# Fitting a nanobody to the regulatory protein MunI

The target is the regulatory protein MunI from Candidatus Roizmanbacteria, possibly just one domain of it. The site combines helical surfaces with nearby loops, including both ends of the chain.

Target sequence: MKYKHTYGRLGKEISRIRKAKDISQDNLAVNCNIDRSYLSEIEEGKANPSLKILCNIADGLNIQISQLFINI

Starting nanobody (VHH): QVQLVETGGGLVQAGGSLRLSCVASGGTSGIFIMGWFRQAPGKERDFVAGIIISDGRTYYQDSVKGRFTISRDNAKNTVYLQMNSLKPEDTAVYYCKAIVVDEERGGGVYDVWGRGTLVTVSS

Structure prediction before any mutation:
């Protein structure tokens, strides 16, 4: 399924950027109004978040949404 | 399904220019981002340039800034890569990529790749 590869790469990129900015999963999850467990699943590529949720995550990371797709 | 076809590749001398085209067809209304990647022999596929379809914002790999320009013709569902001041290290197969929003699956996203077009820059 084409979606599983996309979300695997997206999750890795979200995790990489979050860690590079020294943002905890707890803090990012609060800023995005999602459960920490859901954010963990997203970062592990186990979730299939909508573009709306991905945009909220990008906002919480203070990046442009396009930066999530640069390395995938 | 969205399909992407690249054209415009070829052989060019160092310092020269080429313009690549990527034509999108199929369910193109869901395309959110289009971009270009390249793969040199023996290397991984690397990002080159991208454009956000809704607002036209562009972004580039550092090594091509000032030399390459990505643009879009909304009416033709086509994205261009204008490549100027070409160097032998730009030699690669160039791939078009689209990020597509799937409204039927709750707004999830997926990517689509073209088949690639070869660019060879001779010294």

All structures and binding effects here are model predictions, and experiments might show something different.

Numbering runs sequentially along each chain, not by an antibody scheme. Residues belong to the nanobody unless marked as the target's. Each candidate makes one replacement in the baseline, the best design so far.

## The CDR2 edge

What's the verdict on R57→L?

Result: Favourable, with improved predicted binding. Arginine and leucine both only graze the target's Q64, and I33 loses its packing against the target's S66, so the contacts do not explain the gain. L57 joins the baseline.

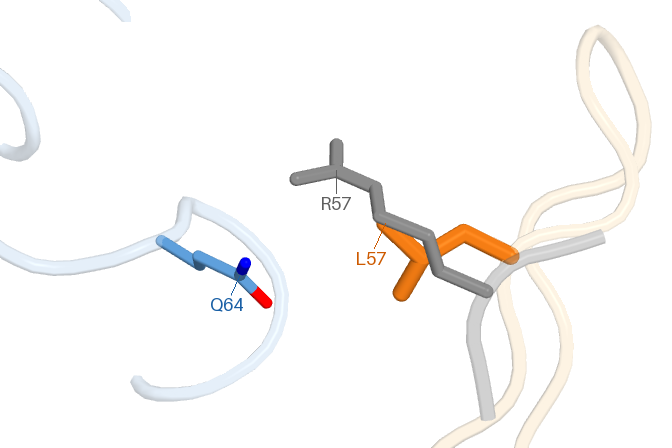
R57→L beside the target's Q64, with the old side chain in gray, the new one in orange and target residues in blue. Dashes in these pictures mark polar contacts in a single prediction; only those that persist from model to model count as bonds in the text.

## The base of CDR3

Should I99→Y be considered a gain-of-binding variant?

Result: No, predicted binding is about the same. Isoleucine packs against the target's F69. Tyrosine keeps that contact, reaches the target's I72 and hydrogen-bonds to the backbone of both. Elsewhere, I52 meets the target's S66 while F32 leaves the target's I65. Burying a hydroxyl costs it its water, which may offset the new bonds. I99 stays.

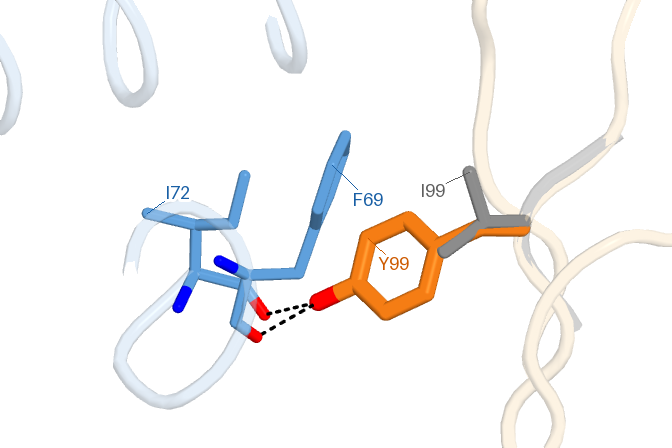
I99→Y with the target's F69 and I72.

Is the D111→L variant worse at binding than the baseline?

Result: No, it is predicted to be far better. Aspartate hydrogen-bonds to the target's T6 and forms a salt bridge with the target's R9. Leucine instead packs against the target's T6 and I72. Other contacts appear too: I33 with the target's S66, F37 with the target's I70, and a K97 hydrogen bond to the target's F69 backbone. Covering nonpolar surface seems worth more here than pairing charges. L111 is carried forward.

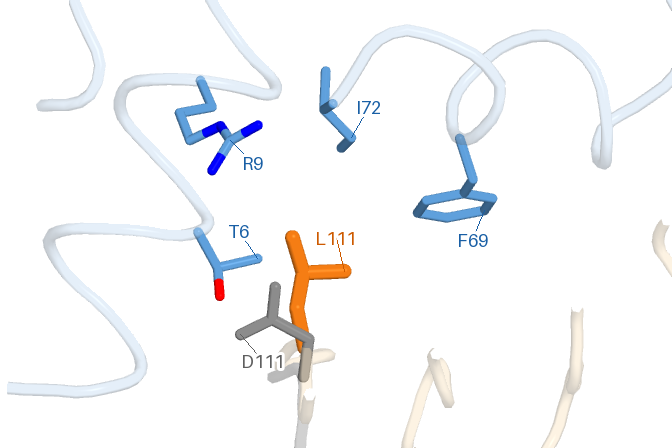
D111→L with the target's T6, R9, F69 and I72.

## The CDR3 loop

What's the verdict on G108→A?

Result: Very favourable, with much stronger predicted binding. Glycine only brushes the target's Y3, Y7, P49 and S50. Alanine's methyl group rests against both tyrosines, although V109 loses contact with the target's F69. The methyl probably fills a gap and may steady the loop. A108 enters the baseline.

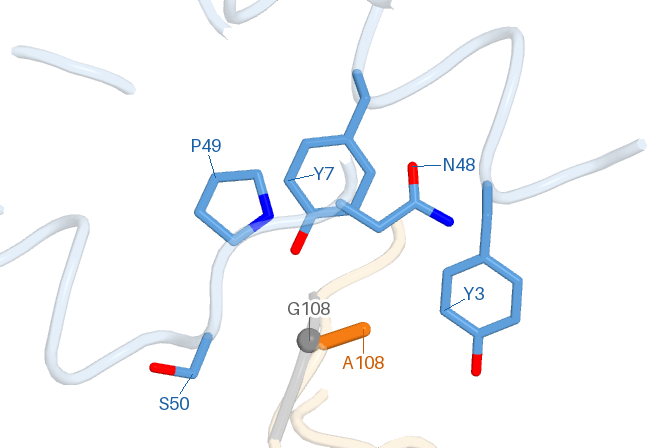
G108→A among the target's Y3, Y7, N48, P49 and S50.

Should G106→D count as a gain-of-binding variant?

Result: No, the predicted effect is neutral. Like glycine, aspartate makes only glancing contact with the target's S50, so its charge probably faces water. G106 remains.

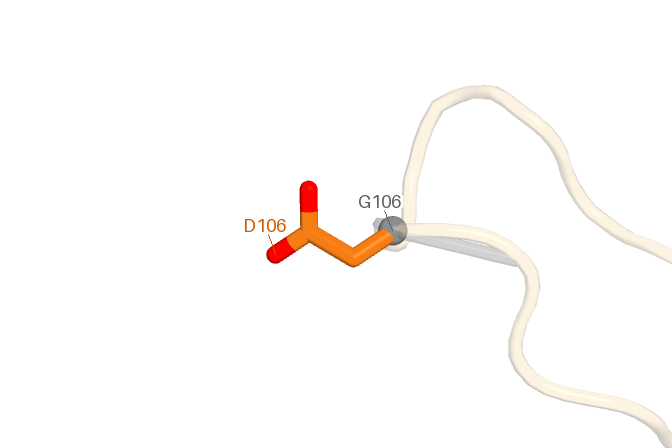
G106→D, with no target residue close enough to be drawn.

Does the G107→R variant bind worse than the baseline?

Result: Yes, far worse in the prediction. Either residue forms a backbone-to-backbone hydrogen bond with the target's L51, but with arginine, neighbouring A108 comes off the target's Y3 and Y7. The loop may need glycine's small size or backbone freedom to seat properly. G107 is kept.

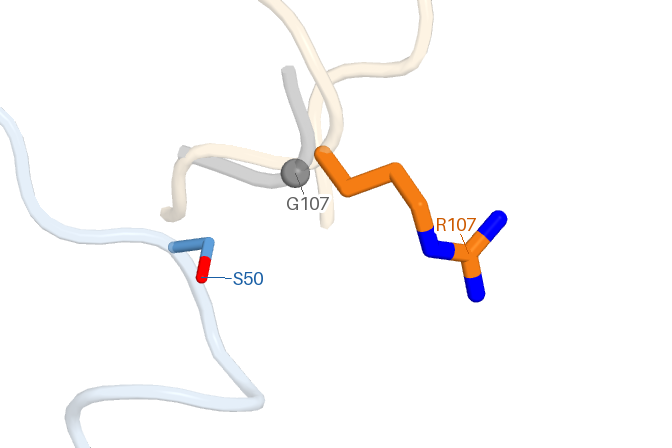
G107→R near the target's S50.

What's the verdict on Y110→W?

Result: Unfavourable, with much weaker predicted binding. Tryptophan packs against the target's K2 and Y3, just as tyrosine does. However, L111 loses both its packing and its backbone hydrogen bond with the target's T6, suggesting that the larger ring displaces its neighbour. Y110 stays.

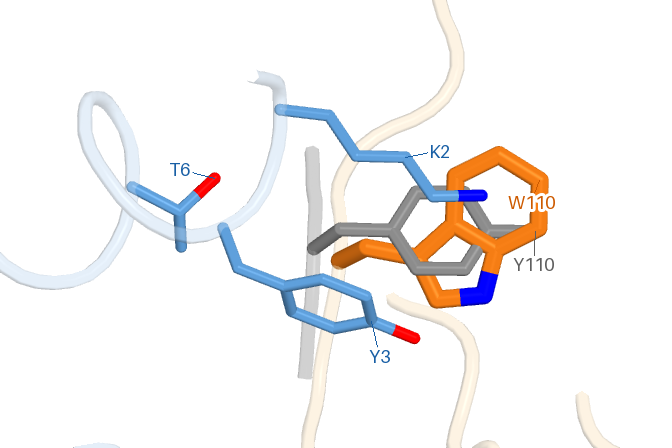
Y110→W with the target's K2, Y3 and T6.

Is G106→Y a gain-of-binding variant?

Result: No, modelled binding is essentially unchanged. Even this large ring does no more than skim the target's S50, as glycine does. Together with the aspartate candidate, this suggests an exposed, tolerant position. The baseline keeps G106.

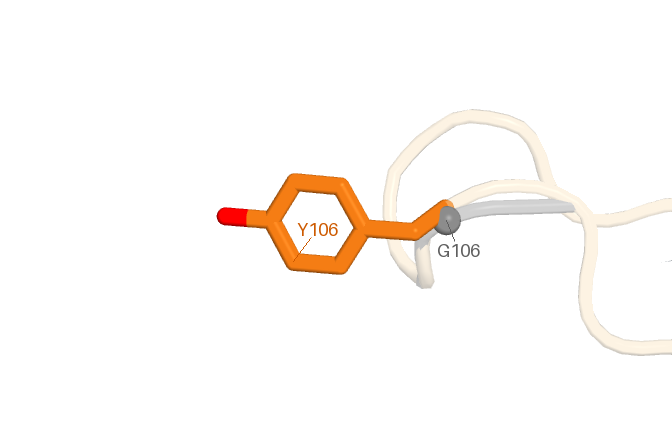
G106→Y, with no target residue near enough to appear.

Is the A108→M variant a weaker binder than the baseline?

Result: No, it is predicted to be about equivalent. Methionine preserves alanine's packing against the target's Y3 and Y7 and extends to the target's N48. There seems to be room for a longer side chain but little reward. A108 remains.

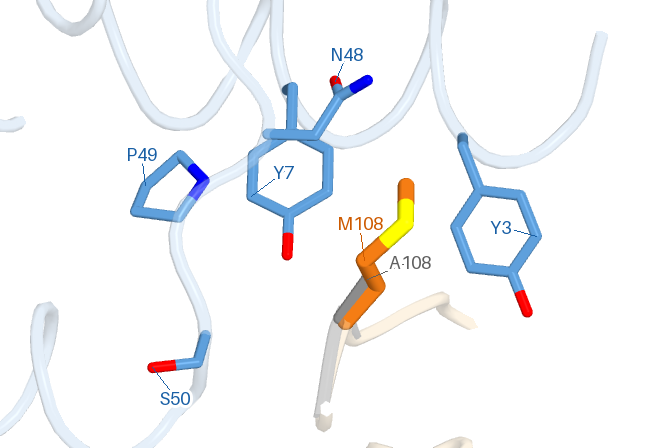
A108→M among the target's Y3, Y7, N48, P49 and S50.

## Where CDR3 meets the target's N-terminal region

What's the verdict on D102→M?

Result: Unfavourable, with a large drop in predicted binding. Aspartate hydrogen-bonds to the target's Y3 and packs against it, whereas methionine finds no lasting contact. A108 also leaves the target's Y3 and Y7, and Y110 leaves the target's K2. Aspartate appears to anchor this part of the loop, and it stays.

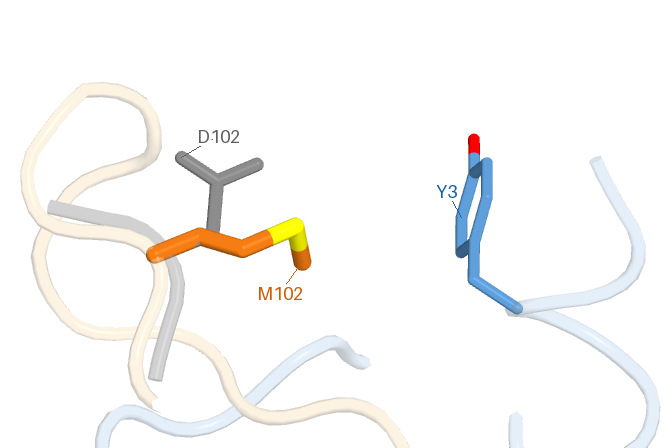
D102→M beside the target's Y3.

Should R105→E be considered a gain-of-binding variant?

Result: Yes, it is predicted to gain binding. Arginine packs against the target's Y3. Glutamate also reaches the target's K2, which now forms a salt bridge with D102. Swapping positive charge for negative beside a lysine plausibly outweighs the losses: V109 packing on the target's Y7, Y110 packing on the target's K2, and L111's backbone bond to the target's T6. E105 joins the baseline.

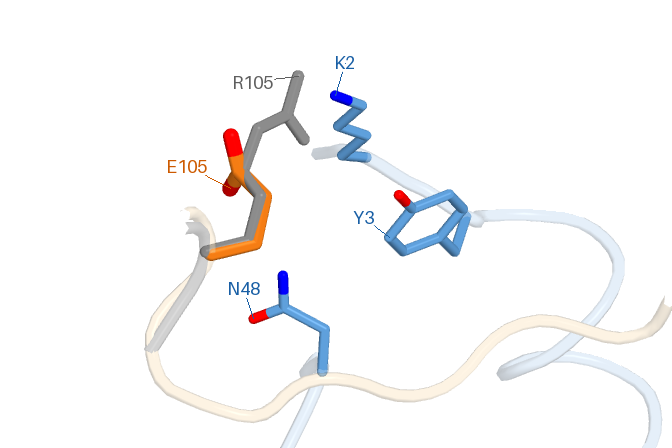
R105→E with the target's K2, Y3 and N48.

Is the A108→P variant worse at binding than the baseline?

Result: Yes, it is expected to be far worse. Proline still packs against the target's Y3 and Y7, but E105 loses hold of the target's K2 and Y3. V109 regains the target's F69 and Y110 the target's K2, apparently without compensating. Proline's rigid ring and missing backbone NH may distort the loop. A108 is retained.

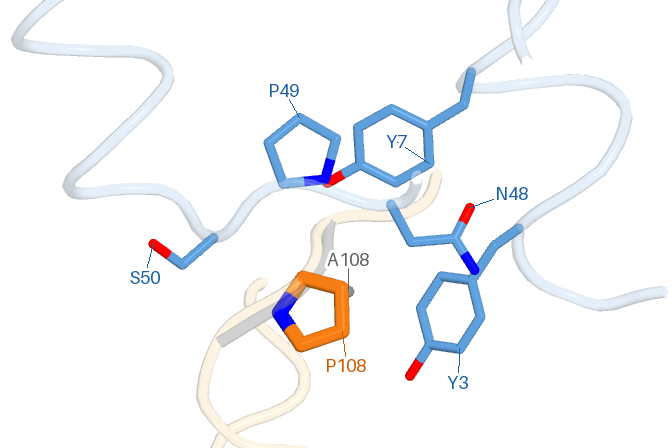
A108→P among the target's Y3, Y7, N48, P49 and S50.

What's the verdict on A108→Q?

Result: Neutral, with predicted binding about unchanged. Glutamine keeps alanine's tyrosine contacts and adds packing and a hydrogen bond with the target's N48. E105 gains a salt bridge to the target's K2 but leaves the target's Y3. As with methionine, the extra reach seems to add little, and A108 stays.

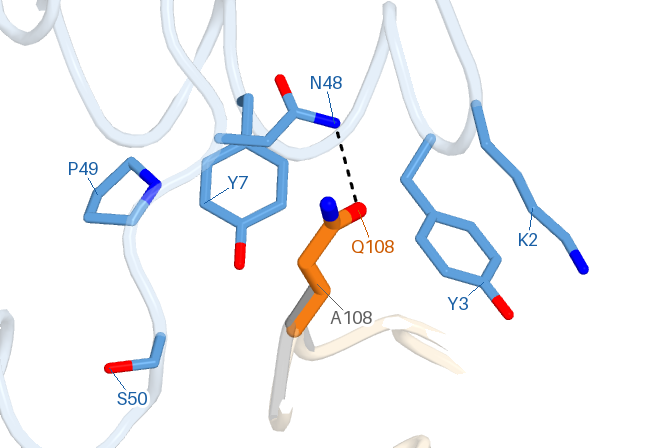
A108→Q among the target's K2, Y3, Y7, N48, P49 and S50.

Should L111→E count as a gain-of-binding variant?

Result: No, it loses a great deal of predicted binding. Glutamate gives up leucine's packing against the target's T6 and I72 for a backbone hydrogen bond to that threonine and a salt bridge with the target's R9. D102 and E105 both lose the target's K2, while V109 regains the target's Y7 and Y110 picks up the lysine. Both acids trail leucine here, which suggests that nonpolar packing matters more than the salt bridge. L111 remains.

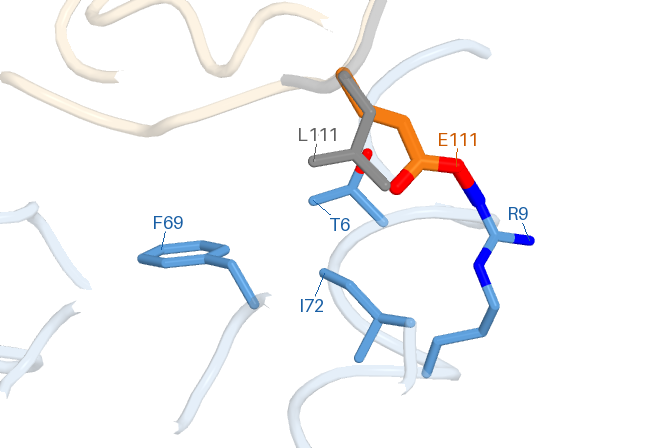
L111→E with the target's T6, R9, F69 and I72.

Does the D102→V variant bind worse than the baseline?

Result: Yes, modelled binding is much weaker. Aspartate pairs with the target's K2 and hydrogen-bonds to the target's Y3, while valine only grazes that tyrosine. E105 loses the target's K2 and A108 the target's Y7, though V109 regains the target's F69. Like methionine, valine lacks the carboxylate that seems to hold the loop in place. D102 is kept.

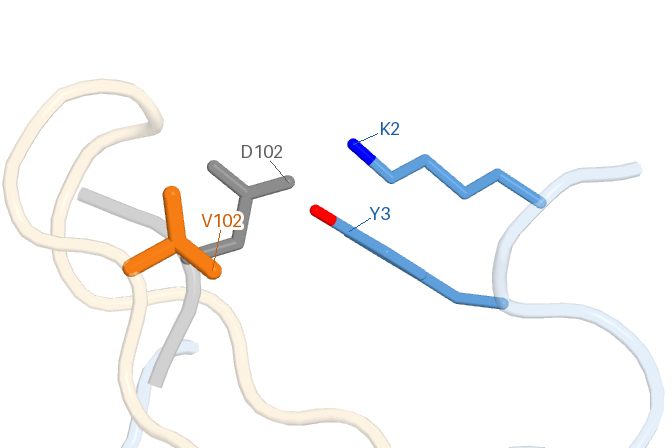
D102→V beside the target's K2 and Y3.

What's the verdict on Y110→H?

Result: Neutral, with little change in predicted binding. Histidine packs against the target's Y3 as tyrosine does. A smaller ring appears sufficient, whereas tryptophan may be too bulky. Y110 stays.

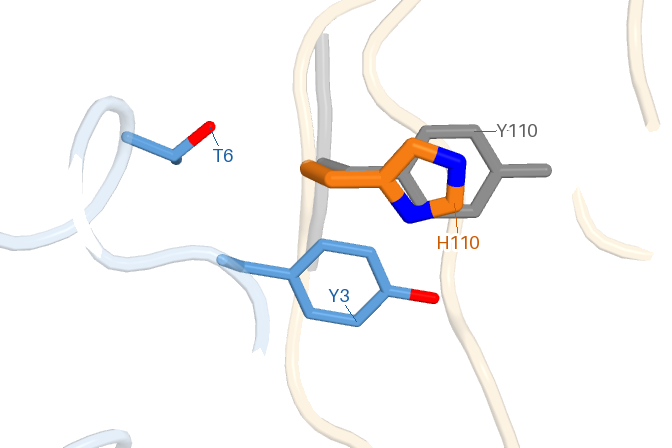
Y110→H with the target's Y3 and T6.

## The whole interface

The best design carries R57→L, R105→E, G108→A and L at position 111 (D111→L). It is predicted to bind far better than the starting nanobody, and its interface is modelled with confidence.

Final sequence: QVQLVETGGGLVQAGGSLRLSCVASGGTSGIFIMGWFRQAPGKERDFVAGIIISDGLTYYQDSVKGRFTISRDNAKNTVYLQMNSLKPEDTAVYYCKAIVVDEEEGGAVYLVWGRGTLVTVSS

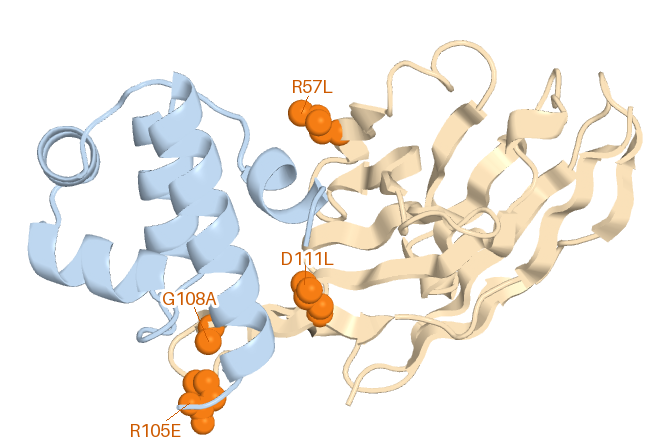
The final complex, with the target in pale blue, the nanobody in pale orange and side chains that differ from the start as orange spheres.

## What this target wants

The predictions favor nonpolar cover for the target's L51, L54, I65, F69, I70 and I72, supplied by F32, F37, F47, Y59, I99, V101, V109 and L111. Hydrogen bonds from K97 to the target's F69 and I72 backbone, and from the V109 backbone to the target's Y7, accompany that packing. Of these positions, only 99 and 111 are varied: 99 accepts isoleucine or tyrosine, and 111 strongly prefers leucine to an acid.

Around the target's K2, Y3 and Y7, the predictions favor aspartate at 102, glutamate over arginine at 105, and a modest ring at 110. Alanine is enough at 108, with methionine and glutamine tolerated. Glycine suits 107, where the backbone bonds to the target's L51. Position 106 appears permissive, and leucine is favored over arginine at 57 for reasons that remain unclear.

The choices to avoid, on these predictions, are methionine or valine at 102, arginine at 107, glycine or proline at 108, tryptophan at 110 and an acid at 111.